Side-chain replacements in a minibinder for an acetyltransferase

Acetyltransferase target: MKAHTLSDKEKAEMGQLYNSDKDKELIDQRLVARNRCFQYNQLLPVQVDAQQTLLADFFGETGDDLTIMAPFHCDYGENIYIGQNFYAQYNLVILDAAVVTIGDNVVVGPNCTFTTSGYPLDVEQRESGLEYAYPITIGDDVWIGANVVINPGVTIGAGAVIGAGAVVTRDIPEHVVAAGNPAEVMRELRYEDKLKYQ

Starting binder: SEKEAKKVFRELIVEFDSAFRYFVKEEDDEDILIELLKIYREFISLLDNYRKELKNEPLNEEEEEKILEDIREKFEEAMEKLKELFKKRR

This is the structural model for those sequences.
């Protein structure tokens, strides 16, 4: 007569520490995702329709005119929700053990990692296989530079520009330029920026 | 339009997930946690079903707006259930 014991998948959904390697459903889901990424990464660049069809069937949501330059990797796929006109360059990794939402018109430079997953600081907890997962939210019109890491639980406000090489550990407001490790807001975007490269 | 409907769905997922995580963080009762999780899963499943309907069928603006209205009503119902469970603990 055992009360309902939370599974590791249930713990992950609740934001609790869980063991993704001791839950058969999570293991099977990651294997399916790895197969889907393998298939995607073998498509030729000219096979645009096949690329978009595969991602639309794989992700929780996709918009029109989606471009992700292979290779691409993720943990689950079903937790990724992307809006319209998403453009990402090579080597994007999305560790989507928790929900990742990406708005419209987002541009991502190469070698970026969006990770919802983290390991506890306590050595004993890590040795037992525990991890956590917190959602990531990226607003509309965000530009993410090359080699950016976005940590678990971060929200990036609409229109933000994230400088190359940044490690984003905290929320970023709308319409700012942020850079560095850890990323800090450098300034707000202004009308003068419209003129900068004219 | 379909693009605007999808945007509403993304916003609702973010908002609902955030509320759910807030309530479960403050709750120790396993029976209540399971009820909160049930509400969460039902709402996410409902959104996914409607998203598939919008994607697979060419709907006119009136039909899309009806779906959006229904989703917003269901969102409010689900949020109310979460709040009621949290208040009962108090």
């Amino acid at each position: 007569m055992k009360a309902h014991t939370l599974s590791d998948k249930e713990k992950a959904e609740m934001g609790q520490l869980y063991n993704s390697d001791k839950d058969k459903e999570l293991i099977d889901q990651r294997l399916v995702a790895r197969n889907r990424c393998f298939q995607y990464n073998q498509l030729l660049p000219v096979q645009v329709d096949a690329q978009q069809t595969l991602l639309a069937d794989f992700f929780g949501e996709t918009g029109d005119d989606l471009t992700i330059m292979a290779p691409f990797h993720c943990d689950y796929g079903e937790n990724i929700y992307i809006g319209q006109n998403f453009y990402a360059q090579y080597n994007l990794v999305i560790l989507d053990a928790a929900v990742v939402t990406i708005g419209d018109n987002v541009v991502v430079g190469p070698n970026c990692t969006f990770t919802t997953s983290g390991y506890p600081l306590d050595v004993e907890q890590r040795e037992s296989g525990l991890e956590y997962a917190y959602p990531i939210t990226i607003g509309d019109d965000v530009w993410i530079g090359a080699n950016v890491v976005i940590n678990p639980g971060v929200t990036i406000g609409a229109g933000a520009v994230i400088g190359a090489g940044a490690v984003v550990t905290r929320d970023i407001p709308e319409h700012v330029v942020a850079a560095g490790n850890p990323a800090e807001v450098m300034r707000e975007l202004r009308y003068e920026d419209k003129l900068k490269y004219q | 339009s379909e693009k605007e409907a999808k945007k509403v769905f993304r916003e609702l997922i973010v908002e609902f997930d955030s509320a759910f995580r807030y309530f479960v963080k403050e709750e120790d009762d396993e029976d209540i946690l399971i009820e909160l999780l049930k509400i969460y899963r039902e709402f996410i499943s409902l959104l996914d079903n409607y998203r598939k309907e919008l994607k697979n069928e060419p709907l006119n603006e009136e039909e899309e707006e009806k779906i959006l209205e229904d989703i917003r009503e269901k969102f409010e119902e689900a949020m109310e259930k979460l709040k009621e469970l949290f208040k009962k603990r108090r």

All structures and effects on binding described here are computed, and none is measured.

The first candidate is R21W/K55M. Binder Arg21, in helix 1, hydrogen-bonds to the target's Ala133 backbone and rests on Pro135, while Lys55, in helix 2, has no steady contact. The result is likely a much poorer binder than the starting design, which remains the template for further replacements. No reliable pose emerges. Tryptophan may be too bulky and rigid to reproduce arginine's hydrogen bond.

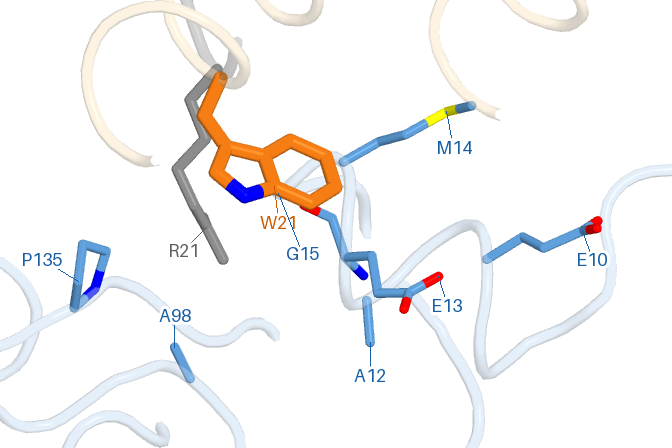
R21W overlaid on the template's pose near target Met14 and Pro135, with the old side chain gray, the new one orange and target residues blue. Here and below, any dashes link polar atoms that lie close in one sampled model; the text follows the consensus of the predictions, so the two can differ.

In K6F/I34L, Lys6 of helix 1 lies against target Glu61 and hydrogen-bonds to the Thr62 backbone, and Ile34 of helix 2 touches target His4. The complex is predicted to form more readily, and this becomes the template. Phe6 keeps the Glu61 contact, and Leu34 meets target Leu6. Better nonpolar packing may outweigh losing the hydrogen bond and binder Arg51's salt bridge to Glu61.

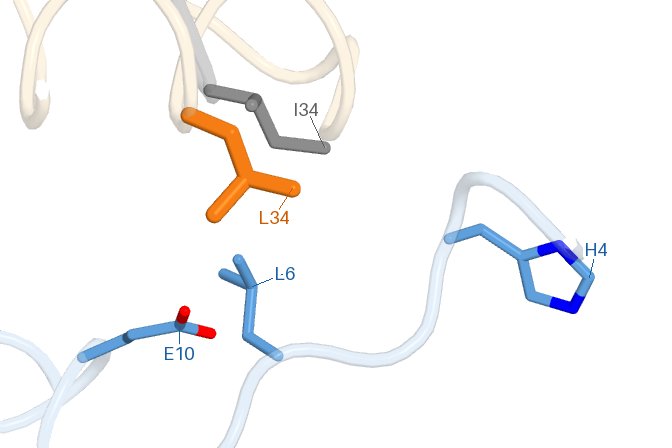
I34L with target His4, Leu6 and Glu10.

Next is R10H/D31E. Arg10, in helix 1, packs against target Glu61 and Tyr81 and forms salt bridges with Glu61 and Asp104; Asp31, in helix 2, grazes target Ala3. The variant probably binds far worse and is dropped. Its placement is uncertain, plausibly because a short, mostly neutral histidine cannot bridge both carboxylates.

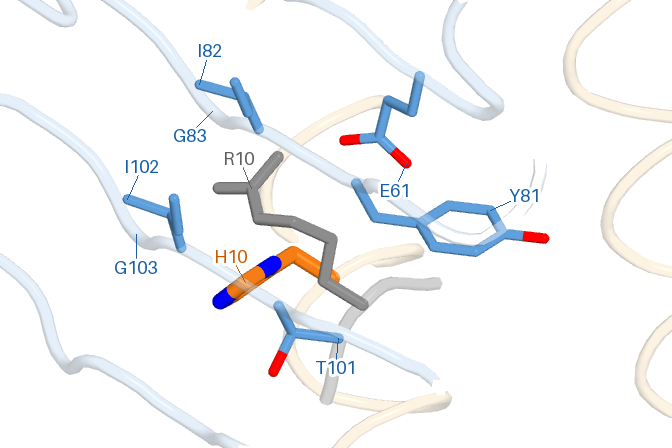
R10H with target Glu61, Tyr81 and Thr101.

K3T/V24S/E30D replaces Lys3, which pairs with target Asp64 and touches Gln84; Val24, which sits on target Met14; and Glu30, which meets target Leu6. These replacements should make binding much weaker, so the template stays. The binder finds no dependable position. Serine may cover Met14 poorly, though any of the three could contribute.

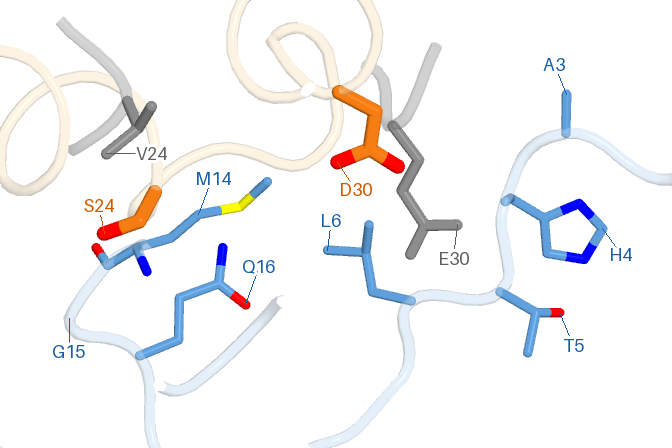
E30D and V24S overlaid on the template's pose, near target Leu6 and Met14.

F6P/D48N alters Phe6, against target Glu61, and Asp48, at the edge of target Tyr81. We'd expect far weaker binding than the template's, and neither is kept. Pro6 hardly reaches Glu61, Asn48 stays marginal, and binder Arg51 regains its salt bridge. Proline removes the aromatic surface and probably distorts helix 1.

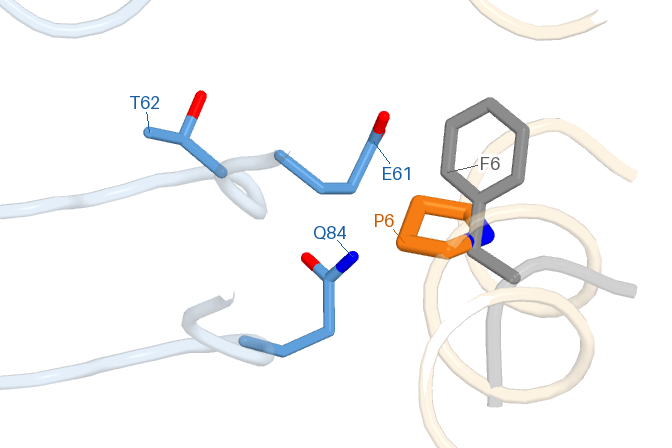
F6P with target Glu61, Thr62 and Gln84.

K3V/V24S/E30L revisits the binder residues touching target Asp64 and Gln84, Met14, and Leu6, respectively. This is likely a much poorer binder and is discarded. Again no pose is trustworthy. V24S is common to both triple replacements, which casts suspicion on a polar group beside Met14, although both also remove Lys3 and Glu30.

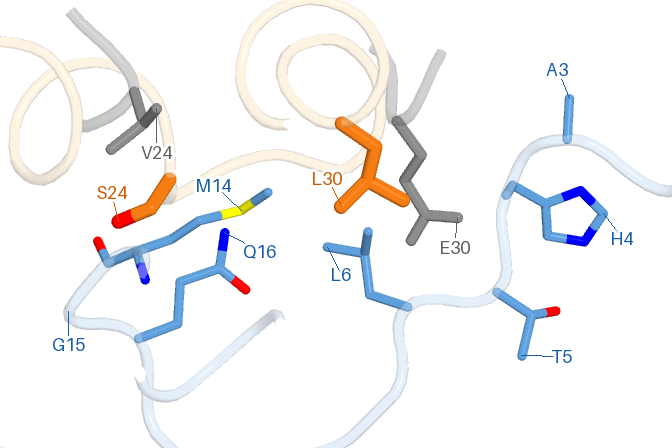
E30L and V24S overlaid on the template's pose, near target Leu6 and Met14.

K3A/L34K replaces Lys3, the partner of target Asp64 and Gln84, and Leu34, which rests on target Leu6. The modelled complex forms more readily, and the candidate becomes the template. Ala3 still touches Gln84, Lys34 still lies along Leu6, and binder Arg51 recovers its bridge to Glu61. The Asp64 pairing thus appears dispensable. Lysine may suit position 34 by combining a nonpolar stem with a positive tip near an acidic surface.

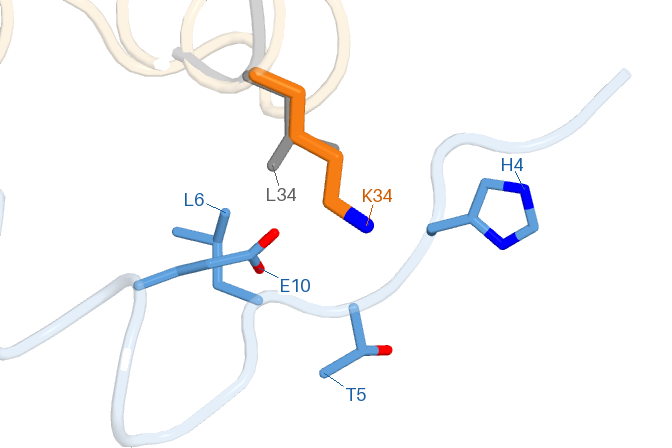
L34K with target Thr5, Leu6 and Glu10.

In R10K/E30R/L37Q, Arg10 bridges target Glu61 and Asp104, Glu30 touches target Thr5 and Leu6, and Leu37 of helix 2 covers target Glu10, Glu13 and Met14. The variant probably binds far worse and is set aside. No convincing pose remains. Lysine keeps the charge but lacks arginine's broad hydrogen-bonding head, and glutamine makes the Met14 contact polar; either could matter.

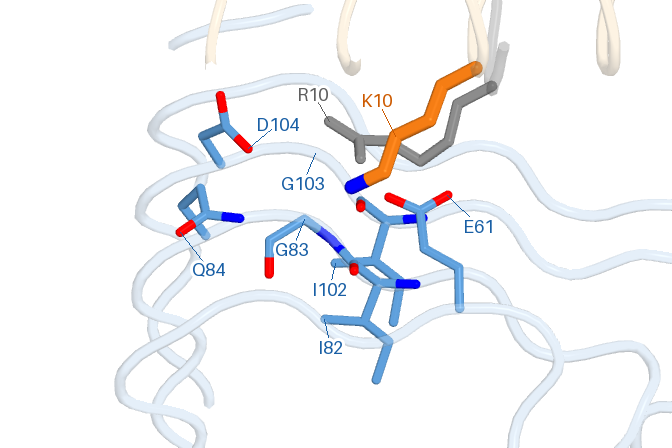
R10K overlaid on the template's pose, near target Glu61 and Asp104.

I13Q/I44K/E57K changes Ile13 of helix 1, against target Tyr81 and Val99; Ile44 of helix 2, just brushing Tyr81; and Glu57, a loop residue without steady contact. Adding these should make binding tighter, and all enter the template. Gln13 keeps Tyr81, Lys44 skims target Asn79, Tyr81 and Val99, and Lys57 stays free. Binder Arg10 gains contact with target Thr101, and Arg21 a hydrogen bond to the Ala12 backbone. Those gains, or added positive charge facing an acidic target, may explain the result.

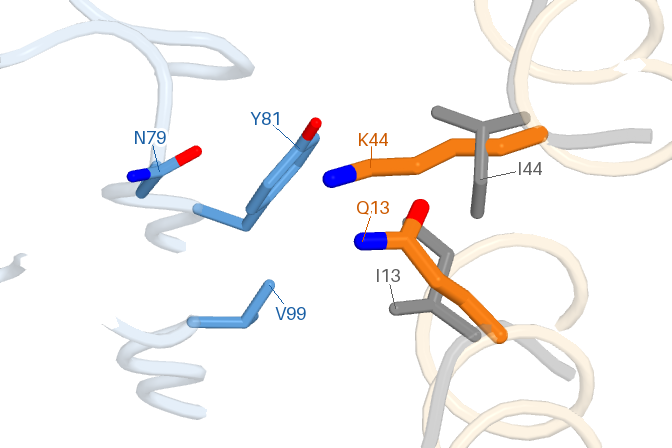
I13Q and I44K with target Asn79, Tyr81 and Val99.

R10E/L37M acts on Arg10, between target Glu61 and Asp104, and Leu37, over target Glu10, Glu13 and Met14. We'd expect much weaker binding, so the template stands. Glu10 of the binder loses both salt bridges and sits close to target Glu61, where repulsion is likely. Met37 loses Glu13, and binder Arg51 stops packing on Glu61. A new bridge from binder Lys7 to Asp104 apparently cannot compensate.

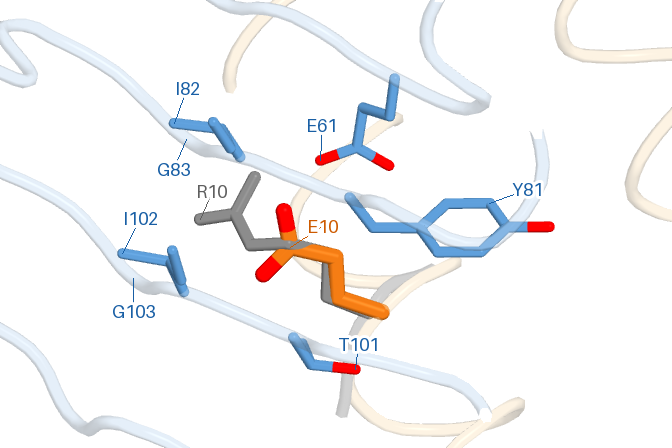
R10E with target Glu61, Tyr81 and Thr101.

In K7N/R51Y, Lys7 of helix 1 pairs with target Asp140, while Arg51 of helix 2 pairs with target Glu61 and leans on Tyr81. The candidate is likely a far poorer binder and is not retained. Asn7 hydrogen-bonds to target Asp104; Tyr51 touches Gly60 and Glu61 and hydrogen-bonds to the Thr62 backbone. Neutral hydrogen bonds seem a poor exchange for two salt bridges here.

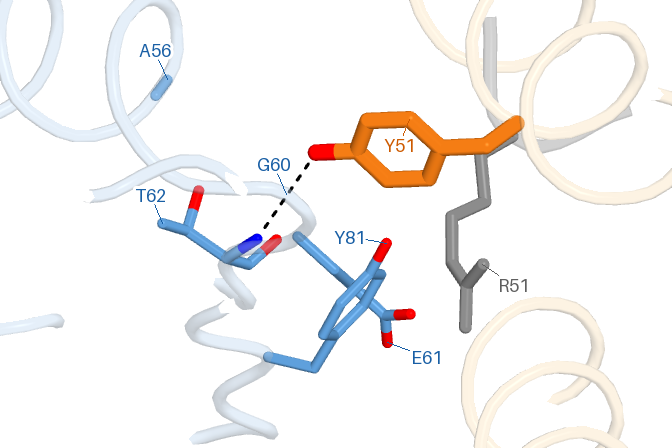
R51Y with target Gly60, Glu61, Thr62 and Tyr81.

K55R/E73K replaces Lys55, which grazes target Ala56 and Thr62, and Glu73 of helix 3, which has no steady contact. The complex is predicted to form about as readily, and the template is unchanged. Arg55 hydrogen-bonds to the Ala56 backbone, while Lys73 makes no lasting contact. An exposed bond at the rim may add little, and extra positive charge does not automatically help.

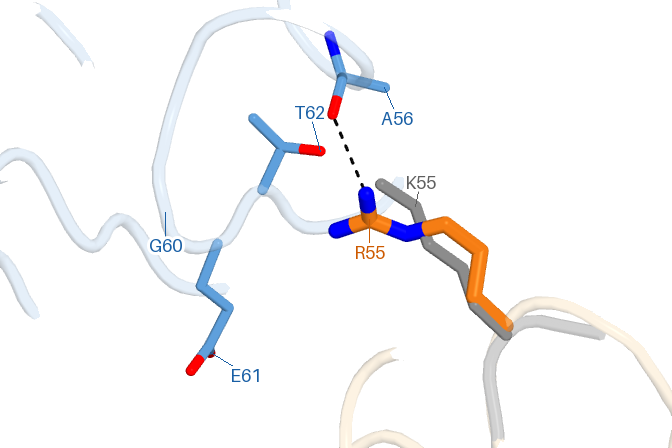
K55R with target Ala56 and Thr62.

R10M/R21L replaces Arg10, the partner of target Glu61 and Asp104, and Arg21, which hydrogen-bonds to the target backbone at Ala12 and Ala133. The variant probably binds much worse and is dropped. Met10 packs against target Tyr81, Ile82, Thr101 and Ile102, and Leu21 against Met14 and Pro135. Binder Lys7 and Arg41 gain salt bridges, but Leu37 loses Met14. Nonpolar packing apparently cannot replace the arginines' polar bonds.

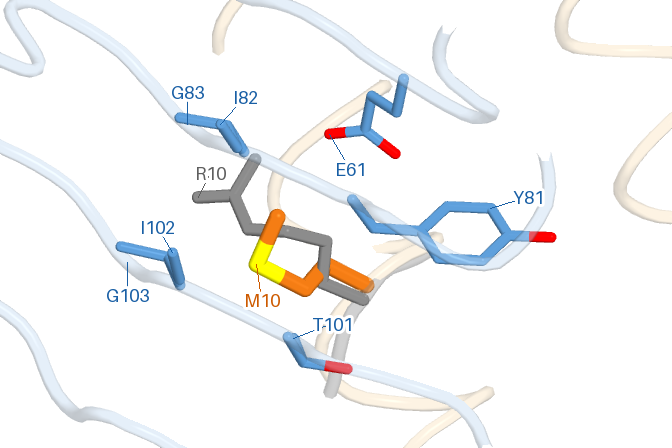
R10M with target Tyr81, Ile82, Thr101 and Ile102.

L33T/R51E/K55E lies wholly in helix 2, where Leu33 touches target Met14, Arg51 pairs with Glu61, and Lys55 brushes Ala56 and Thr62. These replacements should make binding far weaker, and none is kept. The pose is unresolved. Two new carboxylates near Glu61 probably repel it, and threonine offers Met14 less cover.

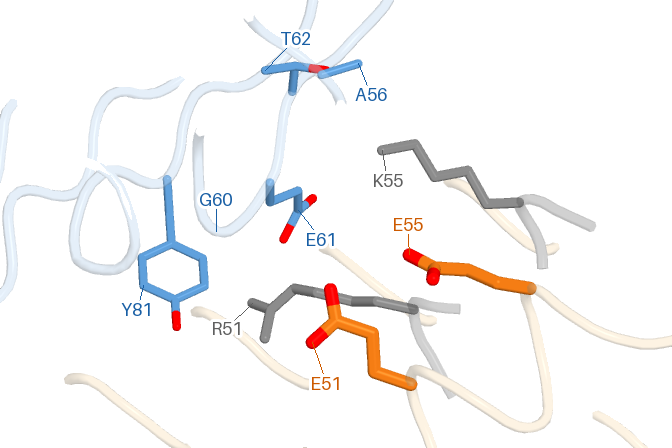
R51E and K55E with target Ala56, Glu61 and Thr62.

S1G/Q13N changes the terminal Ser1, which has no steady contact, and Gln13, which rests on target Tyr81. We'd expect weaker binding than the template's, so both are left out. Gly1 stays free, while Asn13 loses Tyr81 and only skims Val99. Asparagine is probably too short for a ring that both isoleucine and glutamine contact.

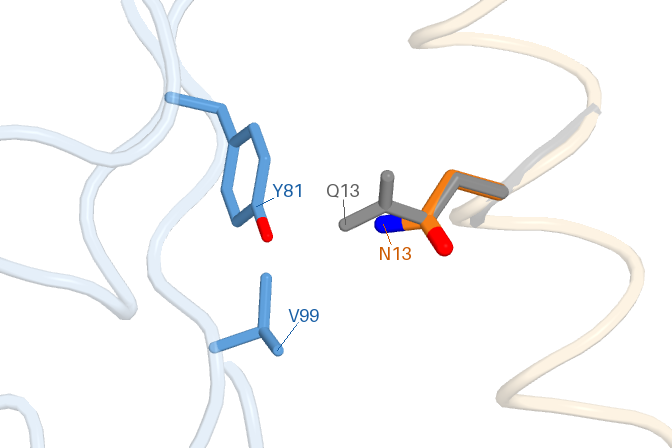
Q13N with target Tyr81 and Val99.

In D31E/L33N/L37F, Asp31 lacks steady contact, Leu33 touches target Met14, and Leu37 covers target Glu10, Glu13 and Met14. This is likely a much poorer binder, and the template holds. Glu31 stays free and Phe37 keeps leucine's partners, but Asn33 leaves Met14 and binder Lys34 loses target Leu6. Binder Tyr40 gains Glu13 and Arg41 pairs with Glu10. Lost nonpolar cover, perhaps with a shift forced by the larger ring, may be responsible.

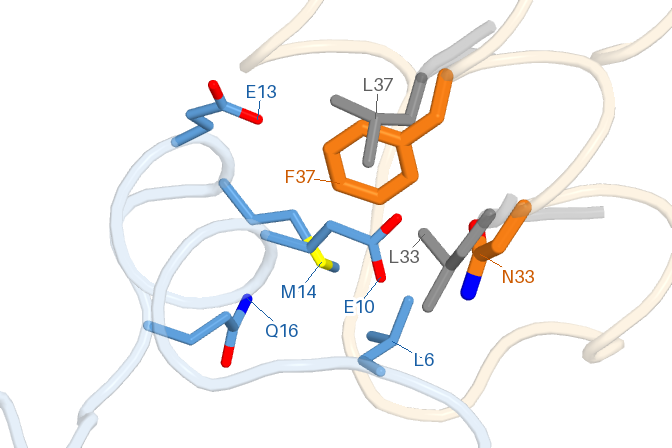
L37F and L33N with target Leu6, Glu10, Glu13 and Met14.

V14H/K34M replaces Val14, on target Thr101, and Lys34, which in this template touches target Leu6 and hydrogen-bonds to the backbone of Ala3 and Thr5. The modelled complex forms less readily, and the pair is not adopted. His14 hydrogen-bonds to target Thr137 but leaves Thr101, and binder Arg10 loses Tyr81. Met34 packs on target Leu6 and Glu10 but cannot make lysine's hydrogen bonds, which may account for part of the decline.

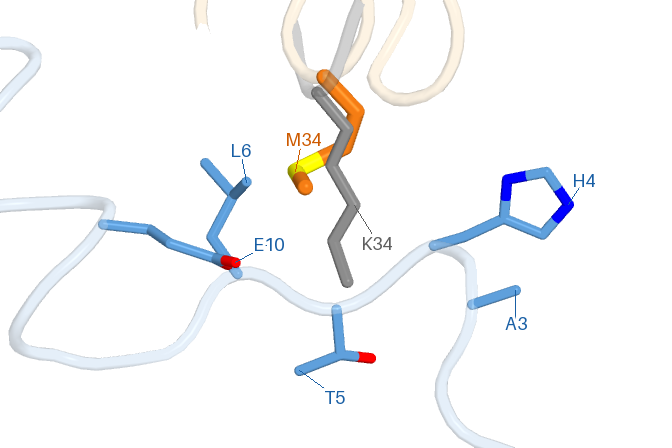
K34M with target Ala3, Thr5, Leu6 and Glu10.

The best design carries K3A/K6F/I13Q/I34K/I44K/E57K. It is predicted to bind far better than the starting binder, with a confidently modelled interface.

Final binder: SEAEAFKVFRELQVEFDSAFRYFVKEEDDEDILKELLKIYREFKSLLDNYRKELKNKPLNEEEEEKILEDIREKFEEAMEKLKELFKKRR

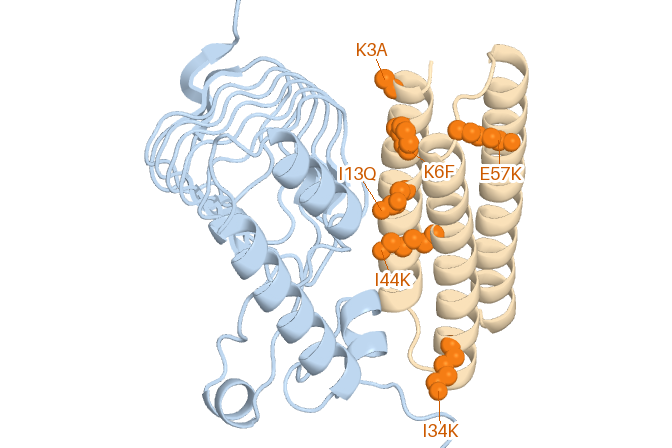
The whole final complex, with the target pale blue, the binder pale orange and side chains that differ from the start as orange spheres.

The predictions favor positive side chains facing this target's acidic residues: binder Arg10 between Glu61 and Asp104, Arg51 at Glu61, Lys7 at Asp140 and Arg41 at Glu13. They also favor long hydrogen-bond donors reaching the target backbone, with Arg21 at Ala12 and Ala133 and Lys34 at Ala3 and Thr5. Target Met14 appears to want nonpolar cover from binder Phe20, Val24, Leu33 and Leu37. Binder Phe6 against Glu61, Val14 against Thr101 and a side chain as long as Gln13 against Tyr81 round out the interface, while alanine suffices at position 3.

The predictions disfavor replacing binder Arg10, even with lysine, placing acids near target Glu61, putting small polar residues around target Met14, and introducing proline at binder position 6. Every candidate combines replacements, so each preference for a single position remains an inference.